The target was the protein Bacteriocin-protection, YdeI or OmpD-Associated.

Target sequence: MSNYISFIGKVVPMAWGDSTYTVLPLPDEVMQELGKQGAKRVEGEINDHPINLALTKAPVIDQTFLYAGKTLLKECDITPGEDVEVRLRKADPNDVETPADVAQALRAAGKTDLWNALTPGRQRGLLHQIQAAKRAETRKKRIAALIKELGP

Starting minibinder: SKAVKAILKLLKDLKLFKKIIKEEEEEEEEEEELEEELDFILEEIFEAAEELDDSEFIKLFKLFKKLQ

Structure prediction before any mutation:
Amino acid sequence: MSNYISFIGKVVPMAWGDSTYTVLPLPDEVMQELGKQGAKRVEGEINDHPINLALTKAPVIDQTFLYAGKTLLKECDITPGEDVEVRLRKADPNDVETPADVAQALRAAGKTDLWNALTPGRQRGLLHQIQAAKRAETRKKRIAALIKELGP
Amino acid sequence: SKAVKAILKLLKDLKLFKKIIKEEEEEEEEEEELEEELDFILEEIFEAAEELDDSEFIKLFKLFKKLQ
Repeated sequence: MSNYISFIGKVVPMAWGDSTYTVLPLPDEVMQELGKQGAKRVEGEINDHPINLALTKAPVIDQTFLYAGKTLLKECDITPGEDVEVRLRKADPNDVETPADVAQALRAAGKTDLWNALTPGRQRGLLHQIQAAKRAETRKKRIAALIKELGP
Repeated sequence: SKAVKAILKLLKDLKLFKKIIKEEEEEEEEEEELEEELDFILEEIFEAAEELDDSEFIKLFKLFKKLQ
């Protein structure tokens, strides 16, 4: 049974280059505890909505933070600048769940090993492209495009 | 560097996605869907970018903008 770390956080702007990003900085004590554990990703909840996110840093800010993109803001009912309830713990960065239809297509094409050789981050991004399809026909085309792009 | 290579691979996947969604005949939503995918992978890009200085990150960010 892993202990969750709880805190009140706030999504704030972070200027980097010509753009502004919205981020949720970790309090110092939370950052230090996760650092002791060697954590790279966290799982838990923001405003009682489940999350699984990378711990990130940037040279323009001293704090470790969670990137709070449009999807996270919507799914967790976050208004930047307002307090949010956070509870989180270390997650396994290599735990990428591959949908059954994708896994079956990879097996049928003999490309499961090529898929497993991709970094977890690439796997998550490529799966998101497939899962974002609203229609089954579009999803099938995206799976086929993935299979084709994985080289011999 | 290792960080630059990792980010370039994520950007390559995004560039391929732009090509794929252009071929899907839903042109009105292409830019929105590309923005959502970029937004989704930004956490991976930021994780890899922690070893980059500001100059390197700014260069890579300009490549982001050109994908839009």

Every structure and effect reported here was predicted by computation, not measured.

## E50D

Swapped into the starting design, E50D impaired predicted binding. Binder E50, in helix 2, had rested against target K57. The shorter aspartate kept that contact and formed salt bridges with target K40 and K57, but elsewhere packing on target Y21, L53 and G121 was lost, which may have outweighed the gains.

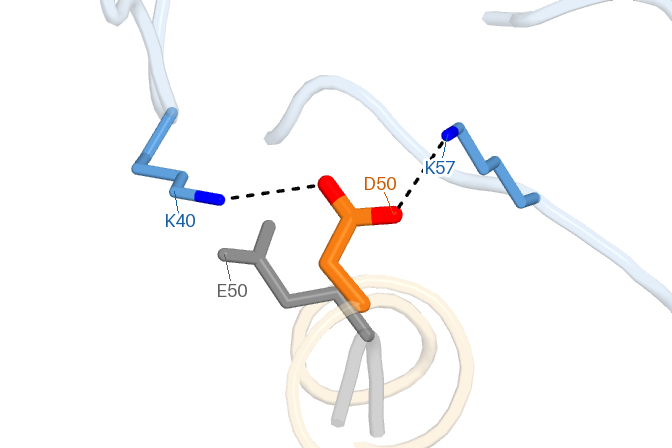
E50D near target K40 and K57 (blue), with the old side chain gray, the new one orange and the old binder laid onto the new pose. Each close-up shows one of several predicted models, with close polar atoms joined by dashes; the text counts only contacts that most of the models share.

## E36Q

E36Q rendered the binder far less potent than the running best in the prediction. In helix 2, the glutamate had only grazed target H128, and the glutamine grazed target T71 and H128. Such marginal contacts explained little, though losing a negative charge may have mattered on this basic surface.

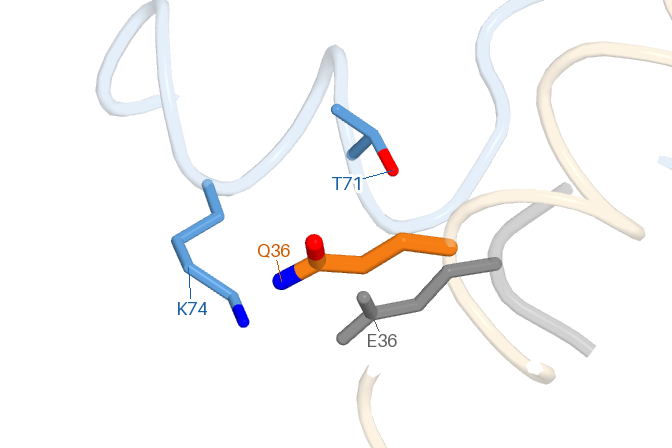
E36Q beside target T71 and K74.

## E36K

Next came E36K, which hurt predicted binding badly. The lysine settled against target T71, but the salt bridges from binder E26 to target R135 and from binder E43 to target R41 disappeared. Both replacements of E36 removed an acid, suggesting that its charge counted even without a close partner.

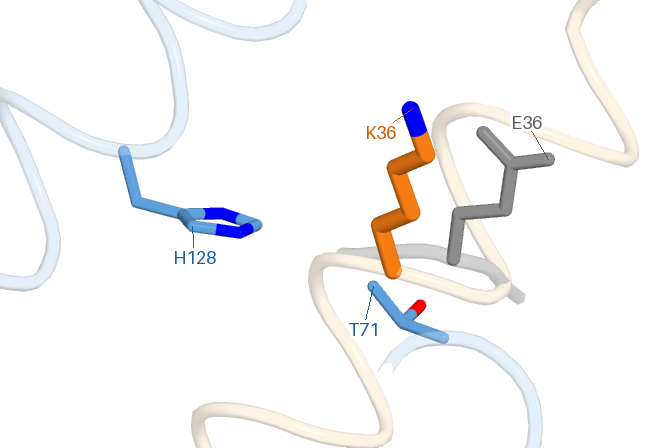
E36K beside target T71 and H128.

## E29D

The E29D variant looked, as modelled, neither better nor worse than the running best and was not kept. This binder loop residue had brushed target K134, while the aspartate found no lasting partner. A peripheral position plausibly tolerated shortening with its charge preserved.

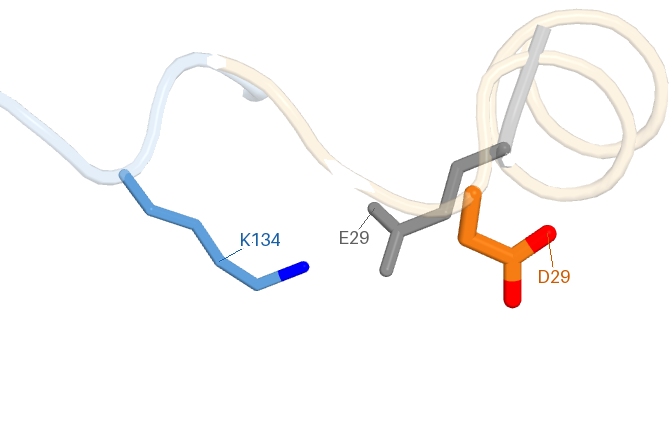
E29D with target K134.

## D54V

Introduced into the running best, D54V sharply weakened predicted binding. Binder D54, in helix 3, had made only glancing contact with target W16, P59 and V60, yet with valine the binder could not be placed reliably. Those light contacts did not account for so large a loss.

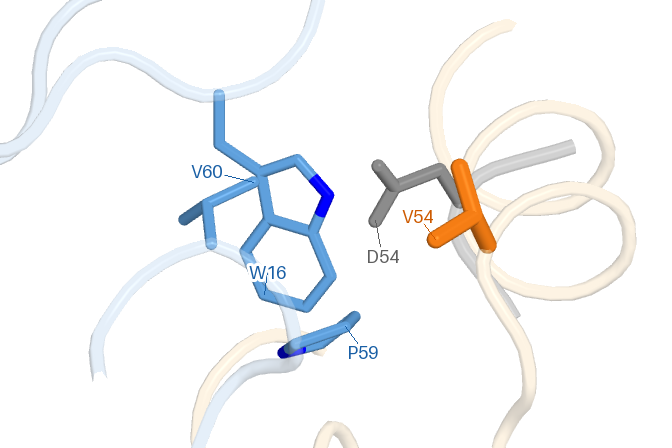
D54V laid onto the earlier design's pose, near target W16, P59 and V60.

## K9W

K9W was predicted to make the binder much less potent than the running best. The helix 1 lysine had lain against target R122, and the tryptophan variant had no dependable bound arrangement. A rigid, bulky ring may not have fitted where a flexible chain did.

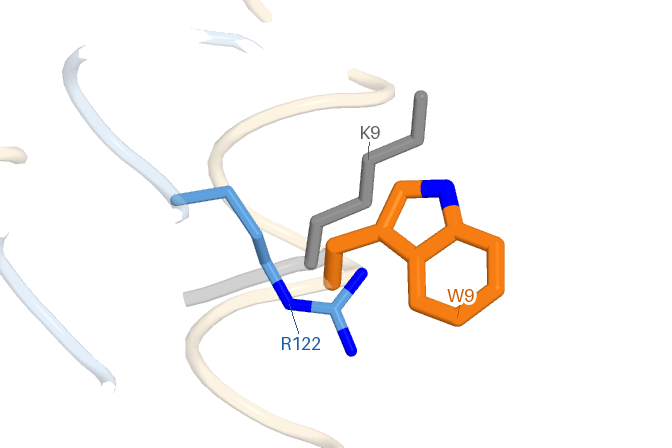
K9W with target R122.

## E44D

As for E44D, it greatly hurt computed binding. Binder E44, in helix 2, had formed salt bridges with target R41 and R124 while lying against target G121. With aspartate, the binding mode became uncertain. One methylene shorter, it probably could not reach both arginines.

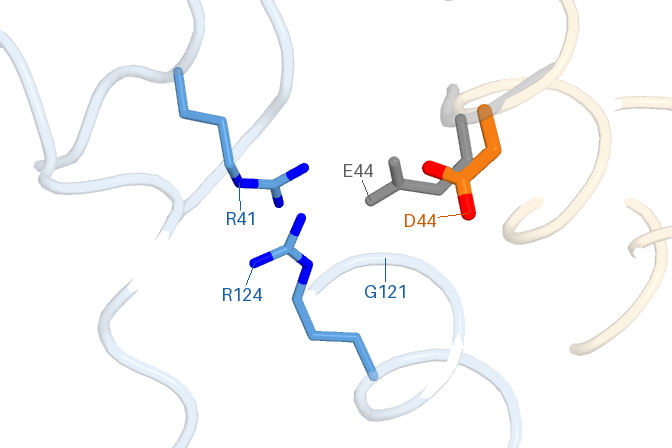
E44D among target R41, G121 and R124.

## E43D

The E43D variant looked like a better binder in the prediction and became the running best. Like the glutamate, this helix 2 aspartate paired with target R41 and packed against target L53 and A54, but it added a hydrogen bond to the backbone of A54. The shortening that had been costly next door apparently positioned this carboxylate to serve both partners.

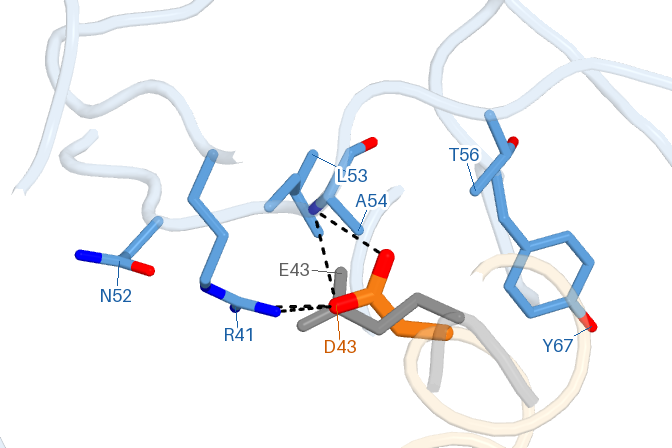
E43D with target R41, N52, L53, A54, T56 and Y67.

## F46L

Placed in the running best, F46L severely impaired modelled binding. The helix 2 phenylalanine had nestled among target M14, W16, Y21, T56 and Y67, and no trustworthy complex emerged with leucine. This aromatic pocket seemed to need a broad ring as well as hydrophobicity.

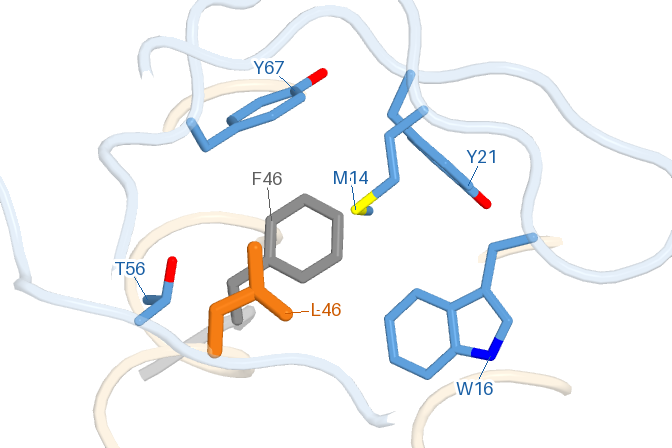
F46L among target M14, W16, Y21, T56 and Y67.

## F61M

F61M raised the binder's expected potency and was carried forward with E43D. Both side chains leaned on target Y21 from helix 3. With methionine, binder F57 also reached Y21 and binder E37 packed against target H128, although binder D54 lost its packing on target P59. The flexible chain may have let its neighbours settle more closely.

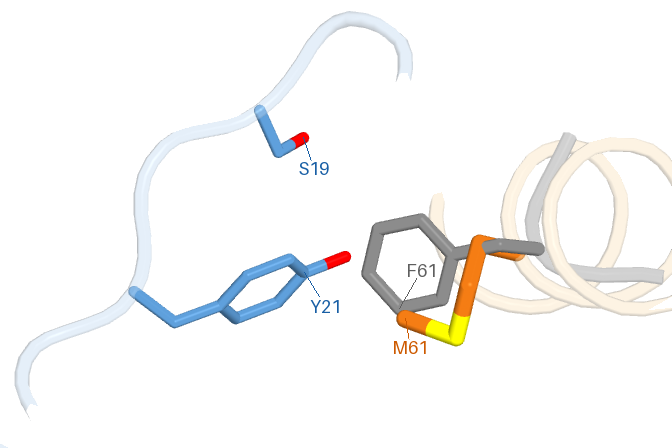
F61M beside target S19 and Y21.

## E37G

The next replacement, E37G, hurt predicted binding considerably. Binder E37 had hydrogen-bonded to target H128 and packed against both it and Q129. Glycine scarcely reached either, and binder D13 lost its backbone hydrogen bond to Q129. Glycine may also have loosened helix 2.

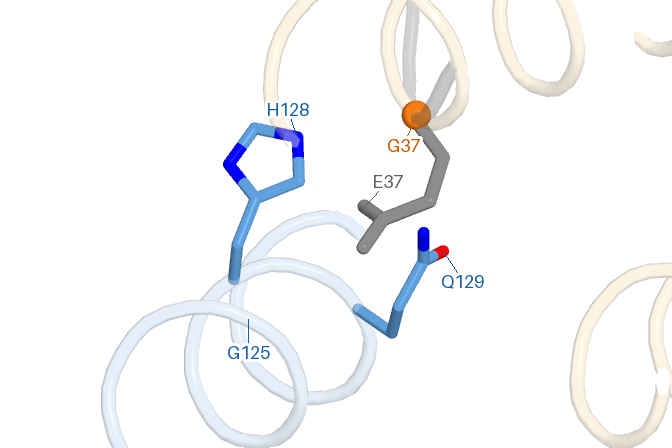
E37G near target G125, H128 and Q129.

## F17L

The F17L variant looked far worse than the running best in predicted binding. From helix 1, phenylalanine had covered target Q129 and R142, whereas leucine reached only Q129. Aromatic faces pack well against arginine, so that lost contact was a likely cause.

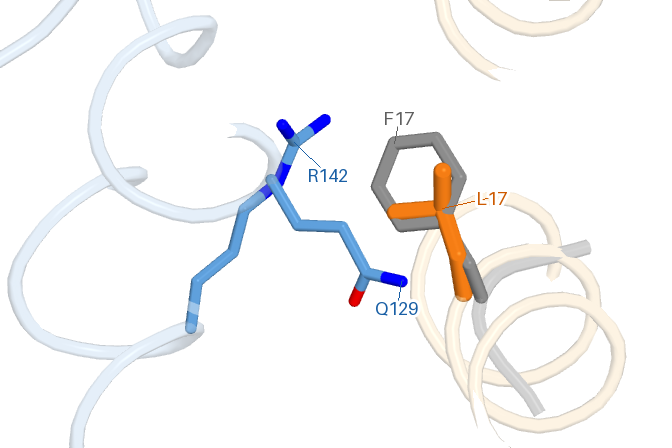
F17L with target Q129 and R142.

## K62F

Swapped into the running best, K62F left predicted binding about the same and was not retained. The helix 3 lysine had skimmed target D18, and phenylalanine made no persistent contact. The position apparently lay too far out for a ring to contribute.

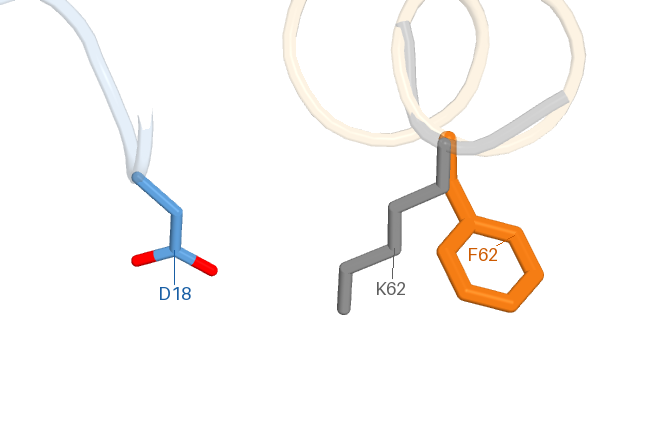
K62F with target D18.

## E33Q

E33Q rendered the binder more potent, as computed, and joined the running best. The helix 2 glutamate had formed a salt bridge with target R142 and packed against target A132. Glutamine kept the packing and hydrogen-bonded to both R142 and the A132 backbone. In the binder's loop, E26 and E27 gained backbone hydrogen bonds with target R135 and K134, respectively, though E26 lost a hydrogen bond to target T138. An amide, able to donate as well as accept, may have suited this site better.

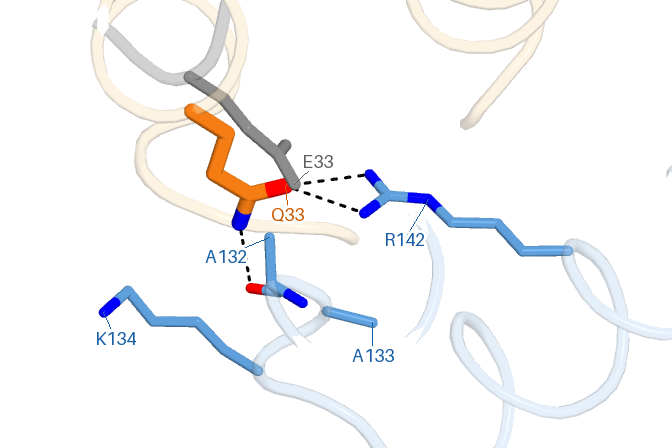
E33Q with target A132, A133, K134 and R142.

## E26G

Then came E26G, which markedly hurt modelled binding. Binder E26 had held target R135 through a salt bridge and a backbone hydrogen bond. Glycine kept neither, and binder E27 let go of target A133 and K134, suggesting that E26 had anchored the loop.

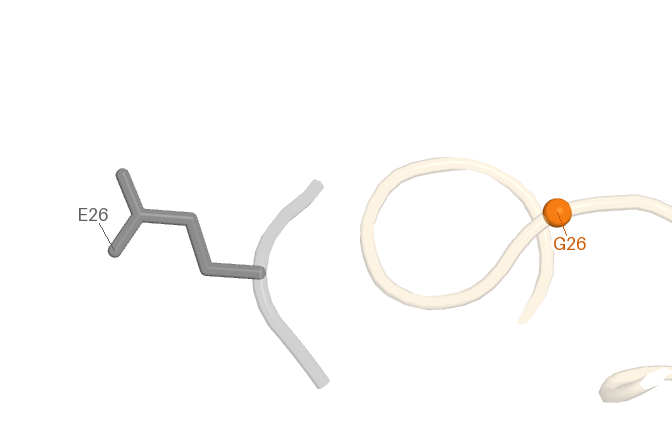
E26G, with the old binder laid onto the new pose and no target residue close enough to draw.

## E44Y

The E44Y variant looked like a much weaker binder than the running best in the prediction. Tyrosine removed the charge that had paired with target R41 and R124, and the binder's placement became unreliable. Together with E44D, this suggested a need for both the charge and the reach of glutamate.

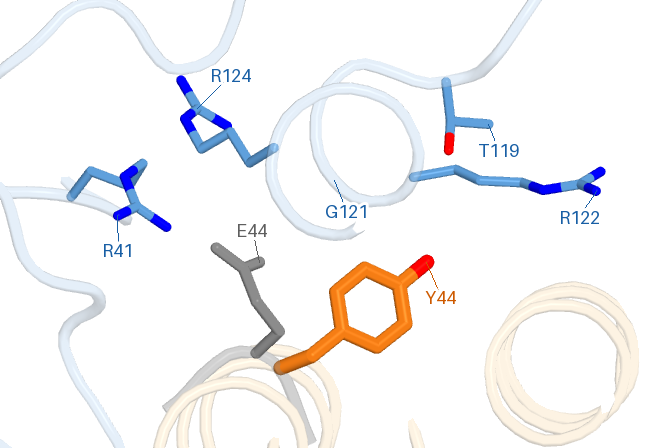
E44Y near target R41, T119, G121, R122 and R124.

## The resulting design

The best design was E33Q+E43D+F61M, predicted to bind far better than the start and through a confidently modelled interface.

Final sequence: SKAVKAILKLLKDLKLFKKIIKEEEEEEEEEEQLEEELDFILDEIFEAAEELDDSEFIKLMKLFKKLQ

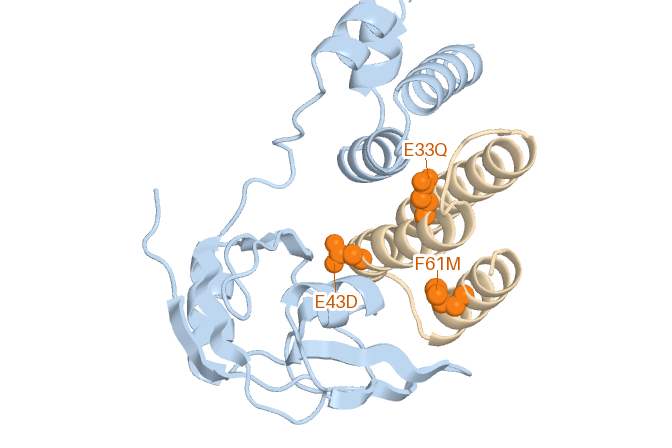
The final complex, with the target pale blue, the binder pale orange and the side chains of E33Q+E43D+F61M as orange spheres.

The predictions favored a binder whose helix 2 met the target's arginines with acids and its aromatic pocket with a ring. That meant a short aspartate at 43 for target R41 and the A54 backbone, a longer glutamate at 44 for target R41 and R124, and phenylalanine at 46 among target W16, Y21 and Y67. Along the same helix, they favored glutamate at 37 for target H128 and glutamine at 33 for target A132 and R142.

Around this core, binder F17 supplied a ring against target R142, binder E26 an acid for target R135, and binder M61 a flexible hydrophobic chain on target Y21. The predictions disfavored leucine at binder positions 17 and 46, glycine at 26 and 37, tryptophan at 9, shortening the acids at 44 and 50, and removing those at 36, 44 and 54. Sparse contact did not make a position safe to replace, nor did extra salt bridges ensure stronger predicted binding.